The target was a MarR family transcriptional regulator from an unclassified Hyphomicrobiales bacterium. The site lay across a helix bearing two adjacent tryptophans, a strand bearing a third, and the nearby loops.

Target sequence: MEISDQERGILARIGSSYSIATWWIAQDCGFGGNSAKARNALRKLERRGFTEGVAASRSGRVFWWRLTQAGRAALVGGGDAAP

Starting minibinder, 64 residues: MSDKERHEQILEILRKMIRMHLSGTGSFADEKRLQEEFNRTLDGISDDYPLDPGDDFQEALKEF

The predicted pose of the binder on its target:
């Protein structure tokens, strides 16, 4: 349940929106606008169960990202489940 | 409507999203509505049309 400072920033940015596109994460979360790097980071978080991406179109060119329940818990408690 | 015209619509929707974010005025319902409009417009563009949404976002951001 270890989350880096950058990963925590990503989760916080996602959580401030209804859902959020990869490009906004690339802009705001330390990727210098590099959407490929941001997507890789988002996919890692998705594999850990913290984020989920929904395809915007059949082509798969764009994904909208949201936090899962686990992702919200990780953001608030640093991954710890109980006080 | 042509792929080029739909591409112009994508840019305009991105500008609306940026304005809403910077102004702080959009509700989650407003965000959802714009995202659905974006999705419908993107679905209308041919799979072989050269489109990079990240580049489009950066282009739209230049106006702000």

All structures and binding outcomes described here were predicted by computer, and none came from an experiment.

At the start, the binder's first and third helices lay against the target's helical tryptophans, W23 and W24. Its second helix ran from target Y18, past W64, to the loop spanning A56 to V62. Each mutant was made from the running best, initially this starting design, and compared with it. Mutations always refer to the binder.

## Mutant 1

N39W with Y49W gave a large predicted loss. Binder N39, on the second helix, had touched target A56 and hydrogen-bonded to W64, while the loop residue Y49 had bonded to target R61 through its backbone. The mutant could not be placed reliably on the target. Tryptophan may have been too bulky at 39, though its effect was not isolated.

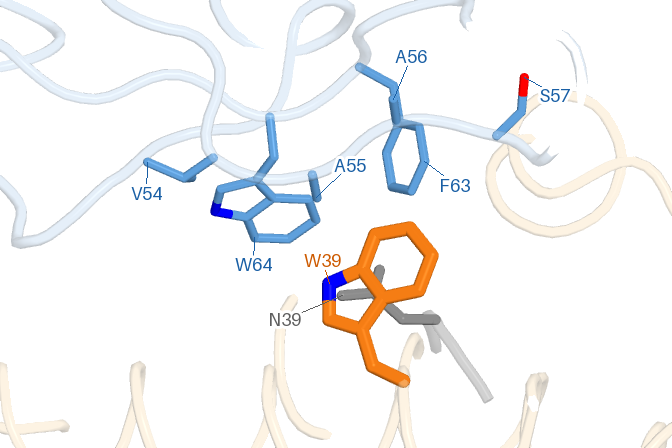
N39W near target A56, S57 and W64, with the old side chain gray, the new one orange and target residues blue. Dashes in these pictures mark polar contacts in a single prediction; the discussion ignores those that don't recur across predictions.

## Mutant 2

With E31Q, L42F and P53L, predicted affinity rose. Binder Q31 kept glutamate's contact with target Y18 and its bond to that residue's backbone. Farther along the second helix, F42 reached target R61 as well as S57 and V62, so the larger ring plausibly covered this loop better. On the third helix, L53 retained target W23 but lost V62, and elsewhere binder Q35 gained contact with target Y18. All three mutations entered the running best, their separate contributions unknown.

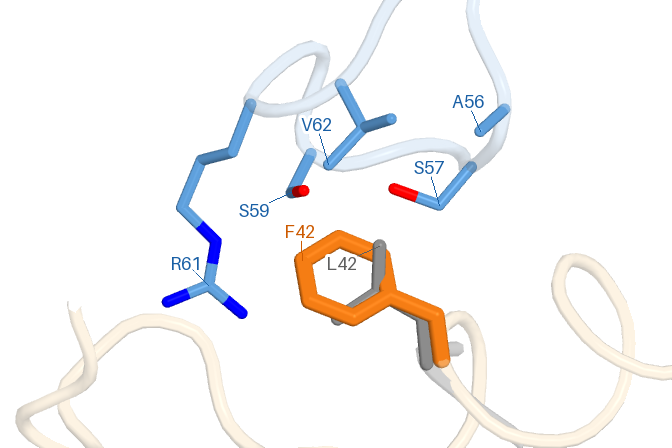
L42F beside target S57, R61 and V62.

## Mutant 3

H21W, F28Y and F38D came out far behind in the prediction. Binder H21 had rested on target W24, F28 on S16, S17 and Y18, and F38 on W23, V62 and W64. No dependable complex emerged. Burying a charged aspartate among the three nonpolar neighbors of position 38 was a likely cost, although the larger rings at 21 and 28 may also have fitted poorly.

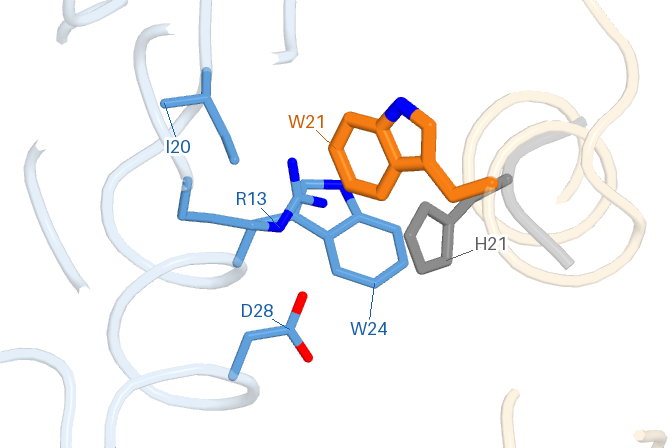
H21W overlaid on the earlier design's pose, near target R13, I20 and W24.

## Mutant 4

Predicted affinity fell with Q31N, F38L and D47N. The shorter binder N31 touched target S17 in place of Y18, L38 made no lasting contact, and the backbone bond from loop position 47 moved from target R61 to R58. The binder shifted, gaining some contacts but losing others, including its Q35 bond to the backbone of target S19. Shortening two side chains on the second helix may have unseated it.

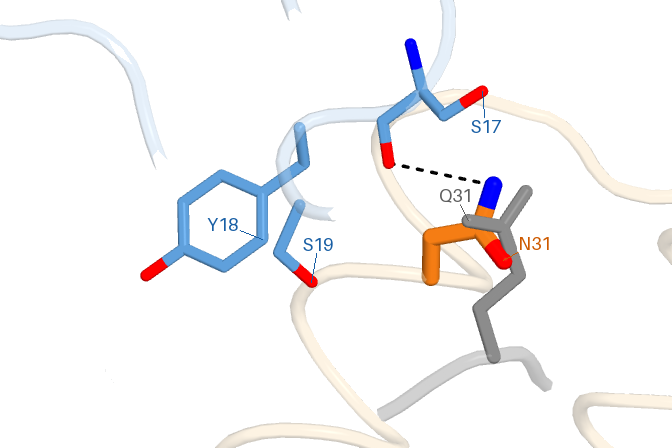
Q31N beside target S17, Y18 and S19.

## Mutant 5

F42N, D43E and I45A were expected to reduce affinity sharply. Binder F42 had covered target S57, R61 and V62, D43 had formed a salt bridge with R58, and I45 had only grazed R61. The new arrangement was uncertain, but exchanging a broad ring for a small amide at 42 probably sacrificed useful packing.

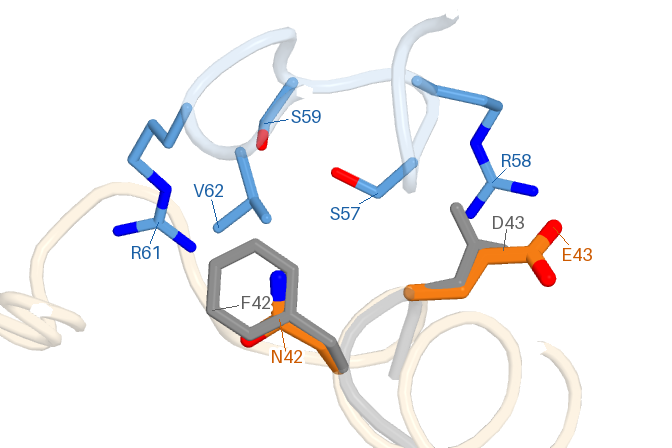
F42N and D43E overlaid on the earlier design's pose, near target S57, R58, R61 and V62.

## Mutant 6

L14M with D43E produced a predicted gain. On the binder's first helix, M14 lay against target W23 just as leucine had. Binder E43 still touched target S57, but its salt bridge with R58 gave way to a hydrogen bond to that residue's backbone. These similar contacts did not clearly explain the gain. Both mutations were carried forward.

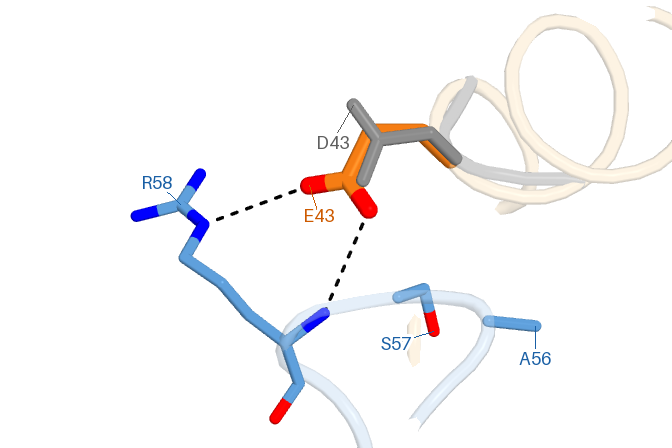
D43E beside target A56, S57 and R58.

## Mutant 7

Predicted affinity fell steeply with S46P, D47P and F57H. The backbones of binder S46 and D47 had bonded to target R61, and F57, on the third helix, had met target W23, W24 and Q27. The mutant had no trustworthy placement. Proline restricts backbone shape, so two in succession may have distorted the binder's loop.

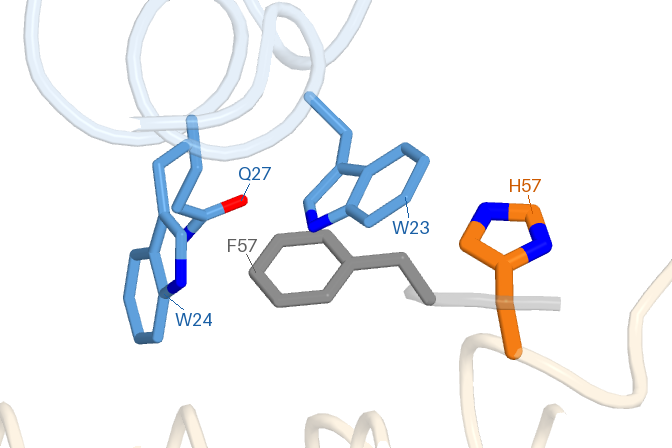
F57H overlaid on the earlier design's pose, near target W23, W24 and Q27.

## Mutant 8

E43D, F57H and Q58R came out far ahead in the prediction. Binder H57 kept the contacts with target W23, W24 and Q27, while its neighbor R58 lay against Q27 where glutamine had hydrogen-bonded. The restored binder D43 bonded to target R58 through backbone atoms on each side. Binder M17 gained target W24, although N39 lost A56, and S46 and D47 lost their bonds to R61.

Histidine's smaller, polar ring may have suited a patch combining tryptophans with glutamine. Its presence here also pointed toward the prolines as the trouble in mutant 7. This design became the running best.

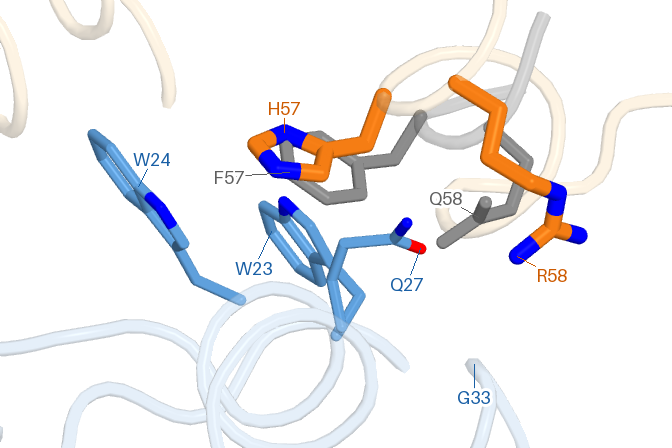
F57H and Q58R near target W23, W24, Q27 and G33.

## Mutant 9

A large predicted loss followed Q31E, N39D and H57F. Binder E31 still bonded to the backbone of target Y18, D39 still bonded to W64, and F57 met the same residues as histidine. The contacts therefore left the loss unexplained. One possibility was the cost of drawing two new negative charges partly out of water.

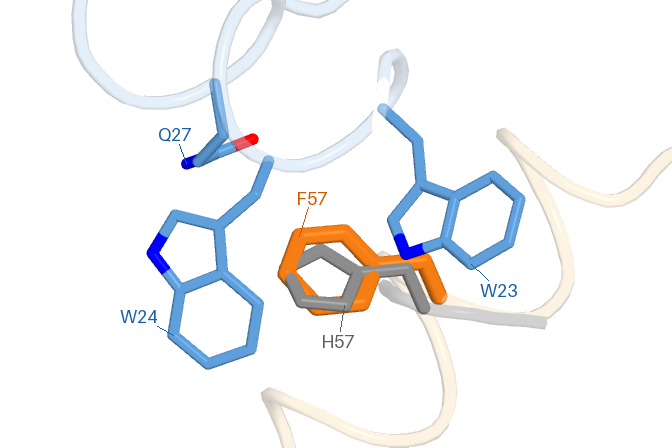
H57F beside target W23, W24 and Q27.

## Mutant 10

M17F, F28I and N39Y were expected to reduce affinity greatly. Binder M17 had spanned target W24 and W64, F28 had covered S17 and Y18, and N39 had bonded to W64. No convincing bound structure resulted. As in mutant 1, a large aromatic replaced the small amide at 39, suggesting crowding, though either companion mutation could have contributed.

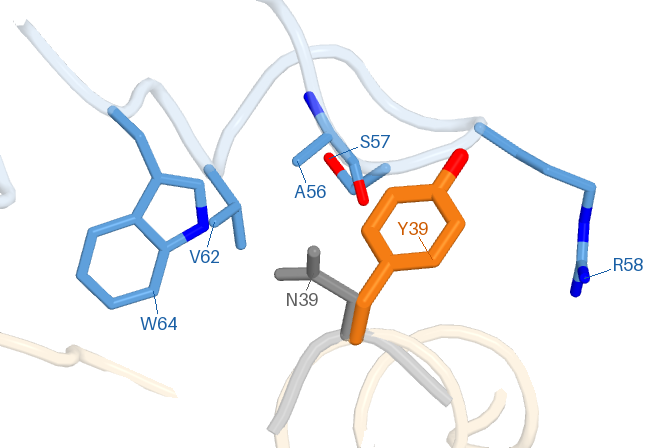
N39Y overlaid on the earlier design's pose, near target A56, S57 and W64.

## Mutant 11

F28I with H57M finished far behind in the prediction. The binder gave up two rings, one facing target S17 and Y18 and the other facing W23, W24 and Q27, and its position became uncertain. Branched isoleucine and flexible methionine are both hydrophobic, so flat shape may have mattered more than oiliness at one or both sites.

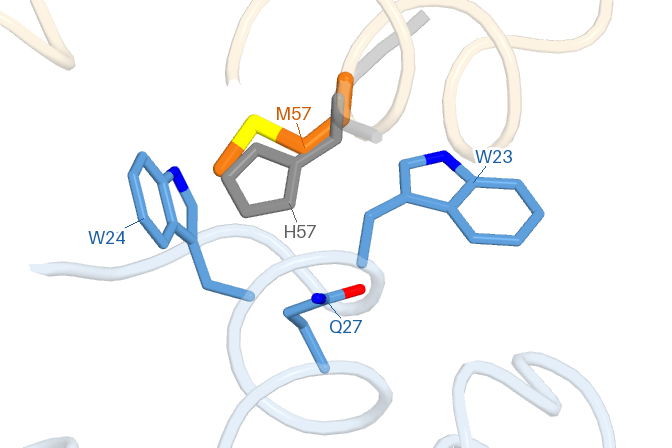
H57M beside target W23, W24 and Q27.

## Mutant 12

With F28L, Q31L and K32E, predicted affinity dropped sharply. All three second-helix positions had touched target Y18. Binder L28 kept that contact but lost target S17, L31 lacked the amide needed to bond to the Y18 backbone, and E32 scarcely reached the tyrosine. Binder N39 regained target A56, apparently too little to offset a looser hold around Y18.

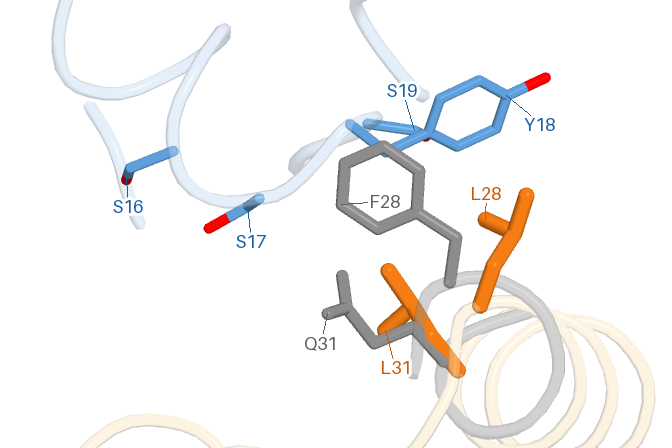
Q31L and F28L beside target S16, S17, Y18 and S19.

## Mutant 13

H21R, K32E and F38M brought a large predicted loss. Binder H21 had leaned on target W24, K32 on Y18, and F38 on W23, V62 and W64. The new contacts could not be assigned with confidence. Removing two rings and lysine's long hydrocarbon stem may have weakened packing against several target aromatics at once.

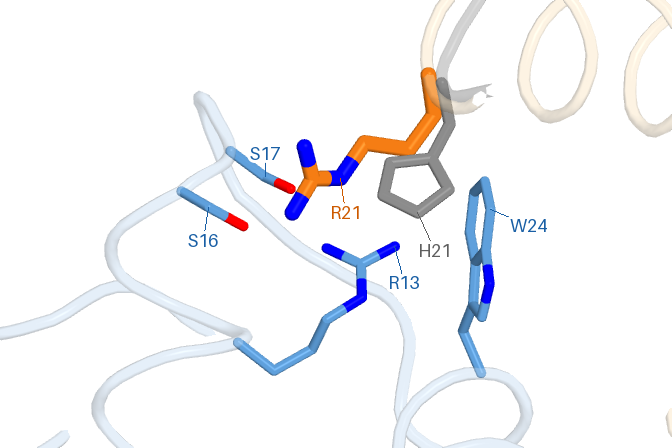
H21R overlaid on the earlier design's pose, near target R13, S16 and W24.

## Mutant 14

The prediction put F28L, L53P and G54A far behind the running best. Binder L28 again touched target Y18 without reaching S17. On the third helix, P53 kept target W23, and A54 only brushed W23 and S35. Binder M17 lost target W24, while L51 gained a backbone bond to R61. Since the starting design had accommodated proline at 53, the missing ring at 28 was a reasonable, though unproven, suspect.

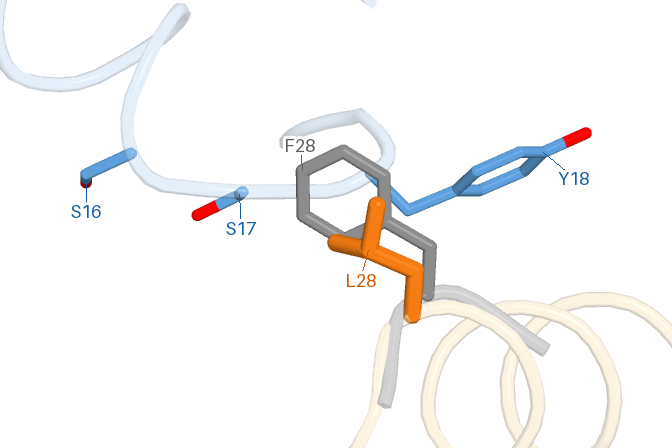
F28L beside target S16, S17 and Y18.

## Mutant 15

F28V with Q31G lowered predicted affinity greatly. Binder V28 lost target S17, and G31, having no side chain, lost the hydrogen bond and nearly all contact with Y18. A new backbone bond from binder L51 to target R61 did not appear to compensate. Glycine may also have destabilized the second helix.

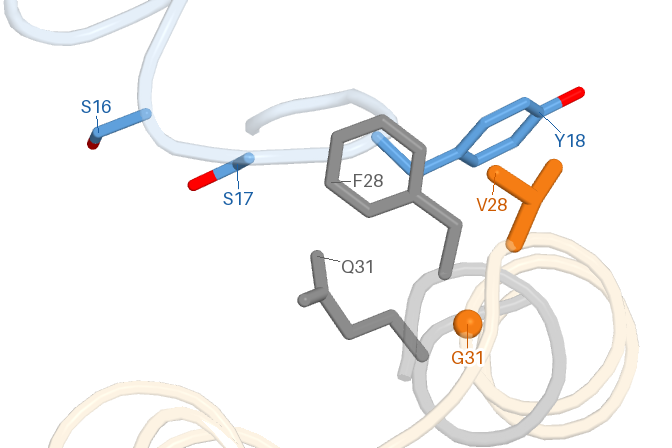
F28V and Q31G beside target S16, S17 and Y18.

## Mutant 16

F28V, D43R and L53M led to a large predicted loss. Binder F28 had met target S17 and Y18, D43 had bonded to R58, and L53 had touched W23. The mutant's placement was unreliable. Besides removing the ring at 28, the mutations put a positive charge near target R58, where repulsion was plausible.

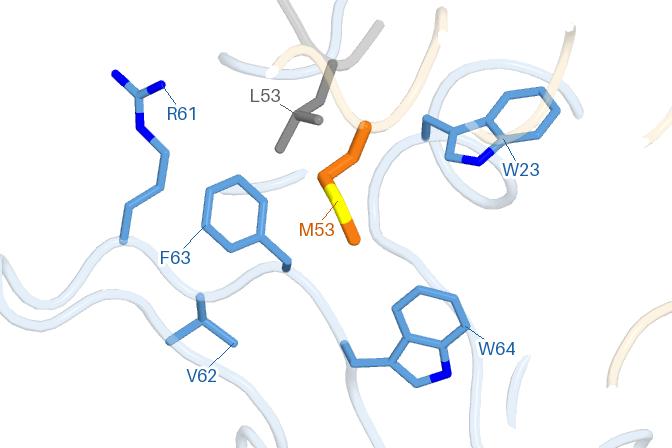
L53M near target W23, R61 and V62.

## Mutant 17

Predicted affinity fell far with K32T, F38L and R58L. Binder K32 had lain against target Y18, F38 against W23, V62 and W64, and binder R58 against target Q27. No clear binding arrangement was found. Leucine at 38 had lacked steady contact in mutant 4, so it may again have failed to fill phenylalanine's space.

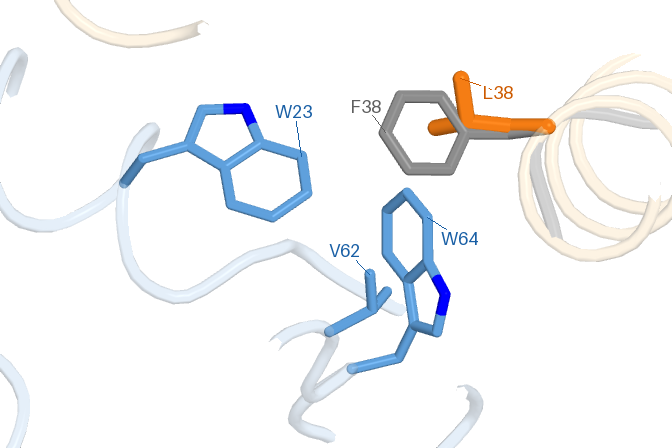
F38L overlaid on the earlier design's pose, near target W23, V62 and W64.

## The overall best

Mutant 8 remained the running best and came out far ahead of the start in the prediction, with a confidently modelled interface. It carried L14M, E31Q, L42F, P53L, F57H and Q58R, position 43 having returned to aspartate.

Final sequence: MSDKERHEQILEIMRKMIRMHLSGTGSFADQKRLQEEFNRTFDGISDDYPLDLGDDHREALKEF

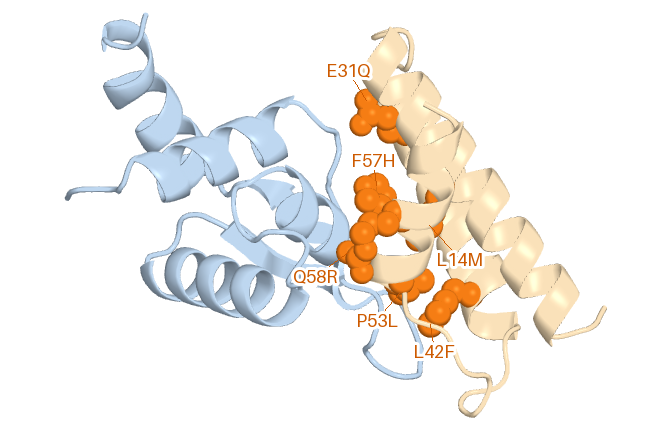
The final complex, with the target pale blue, the binder pale orange and side chains that differ from the start as orange spheres.

## What this target wants

The predictions favored broad coverage of the target's three tryptophans. Binder F38 met W23, V62 and W64, supported by nonpolar M14, M17, I18 and L53 and the ring of H21. The best combination also placed a polar ring at binder 57 and arginine at 58 beside target Q27, and phenylalanine at 42 against target S57, R61 and V62.

Around target S17 and Y18, they favored phenylalanine at binder 28, glutamine at 31 and lysine at 32. Neutral amides at 35 and 39 supplied hydrogen bonds to target S19 and W64, and an acidic residue at 43 met target R58.

The predictions argued against shrinking the rings at 28, 38 and 42, shortening 31, adding bulk or charge at 39, reversing charge at 32 or 43, and putting prolines at 46 and 47. Because every mutant combined mutations, each of these single-position preferences remained an inference.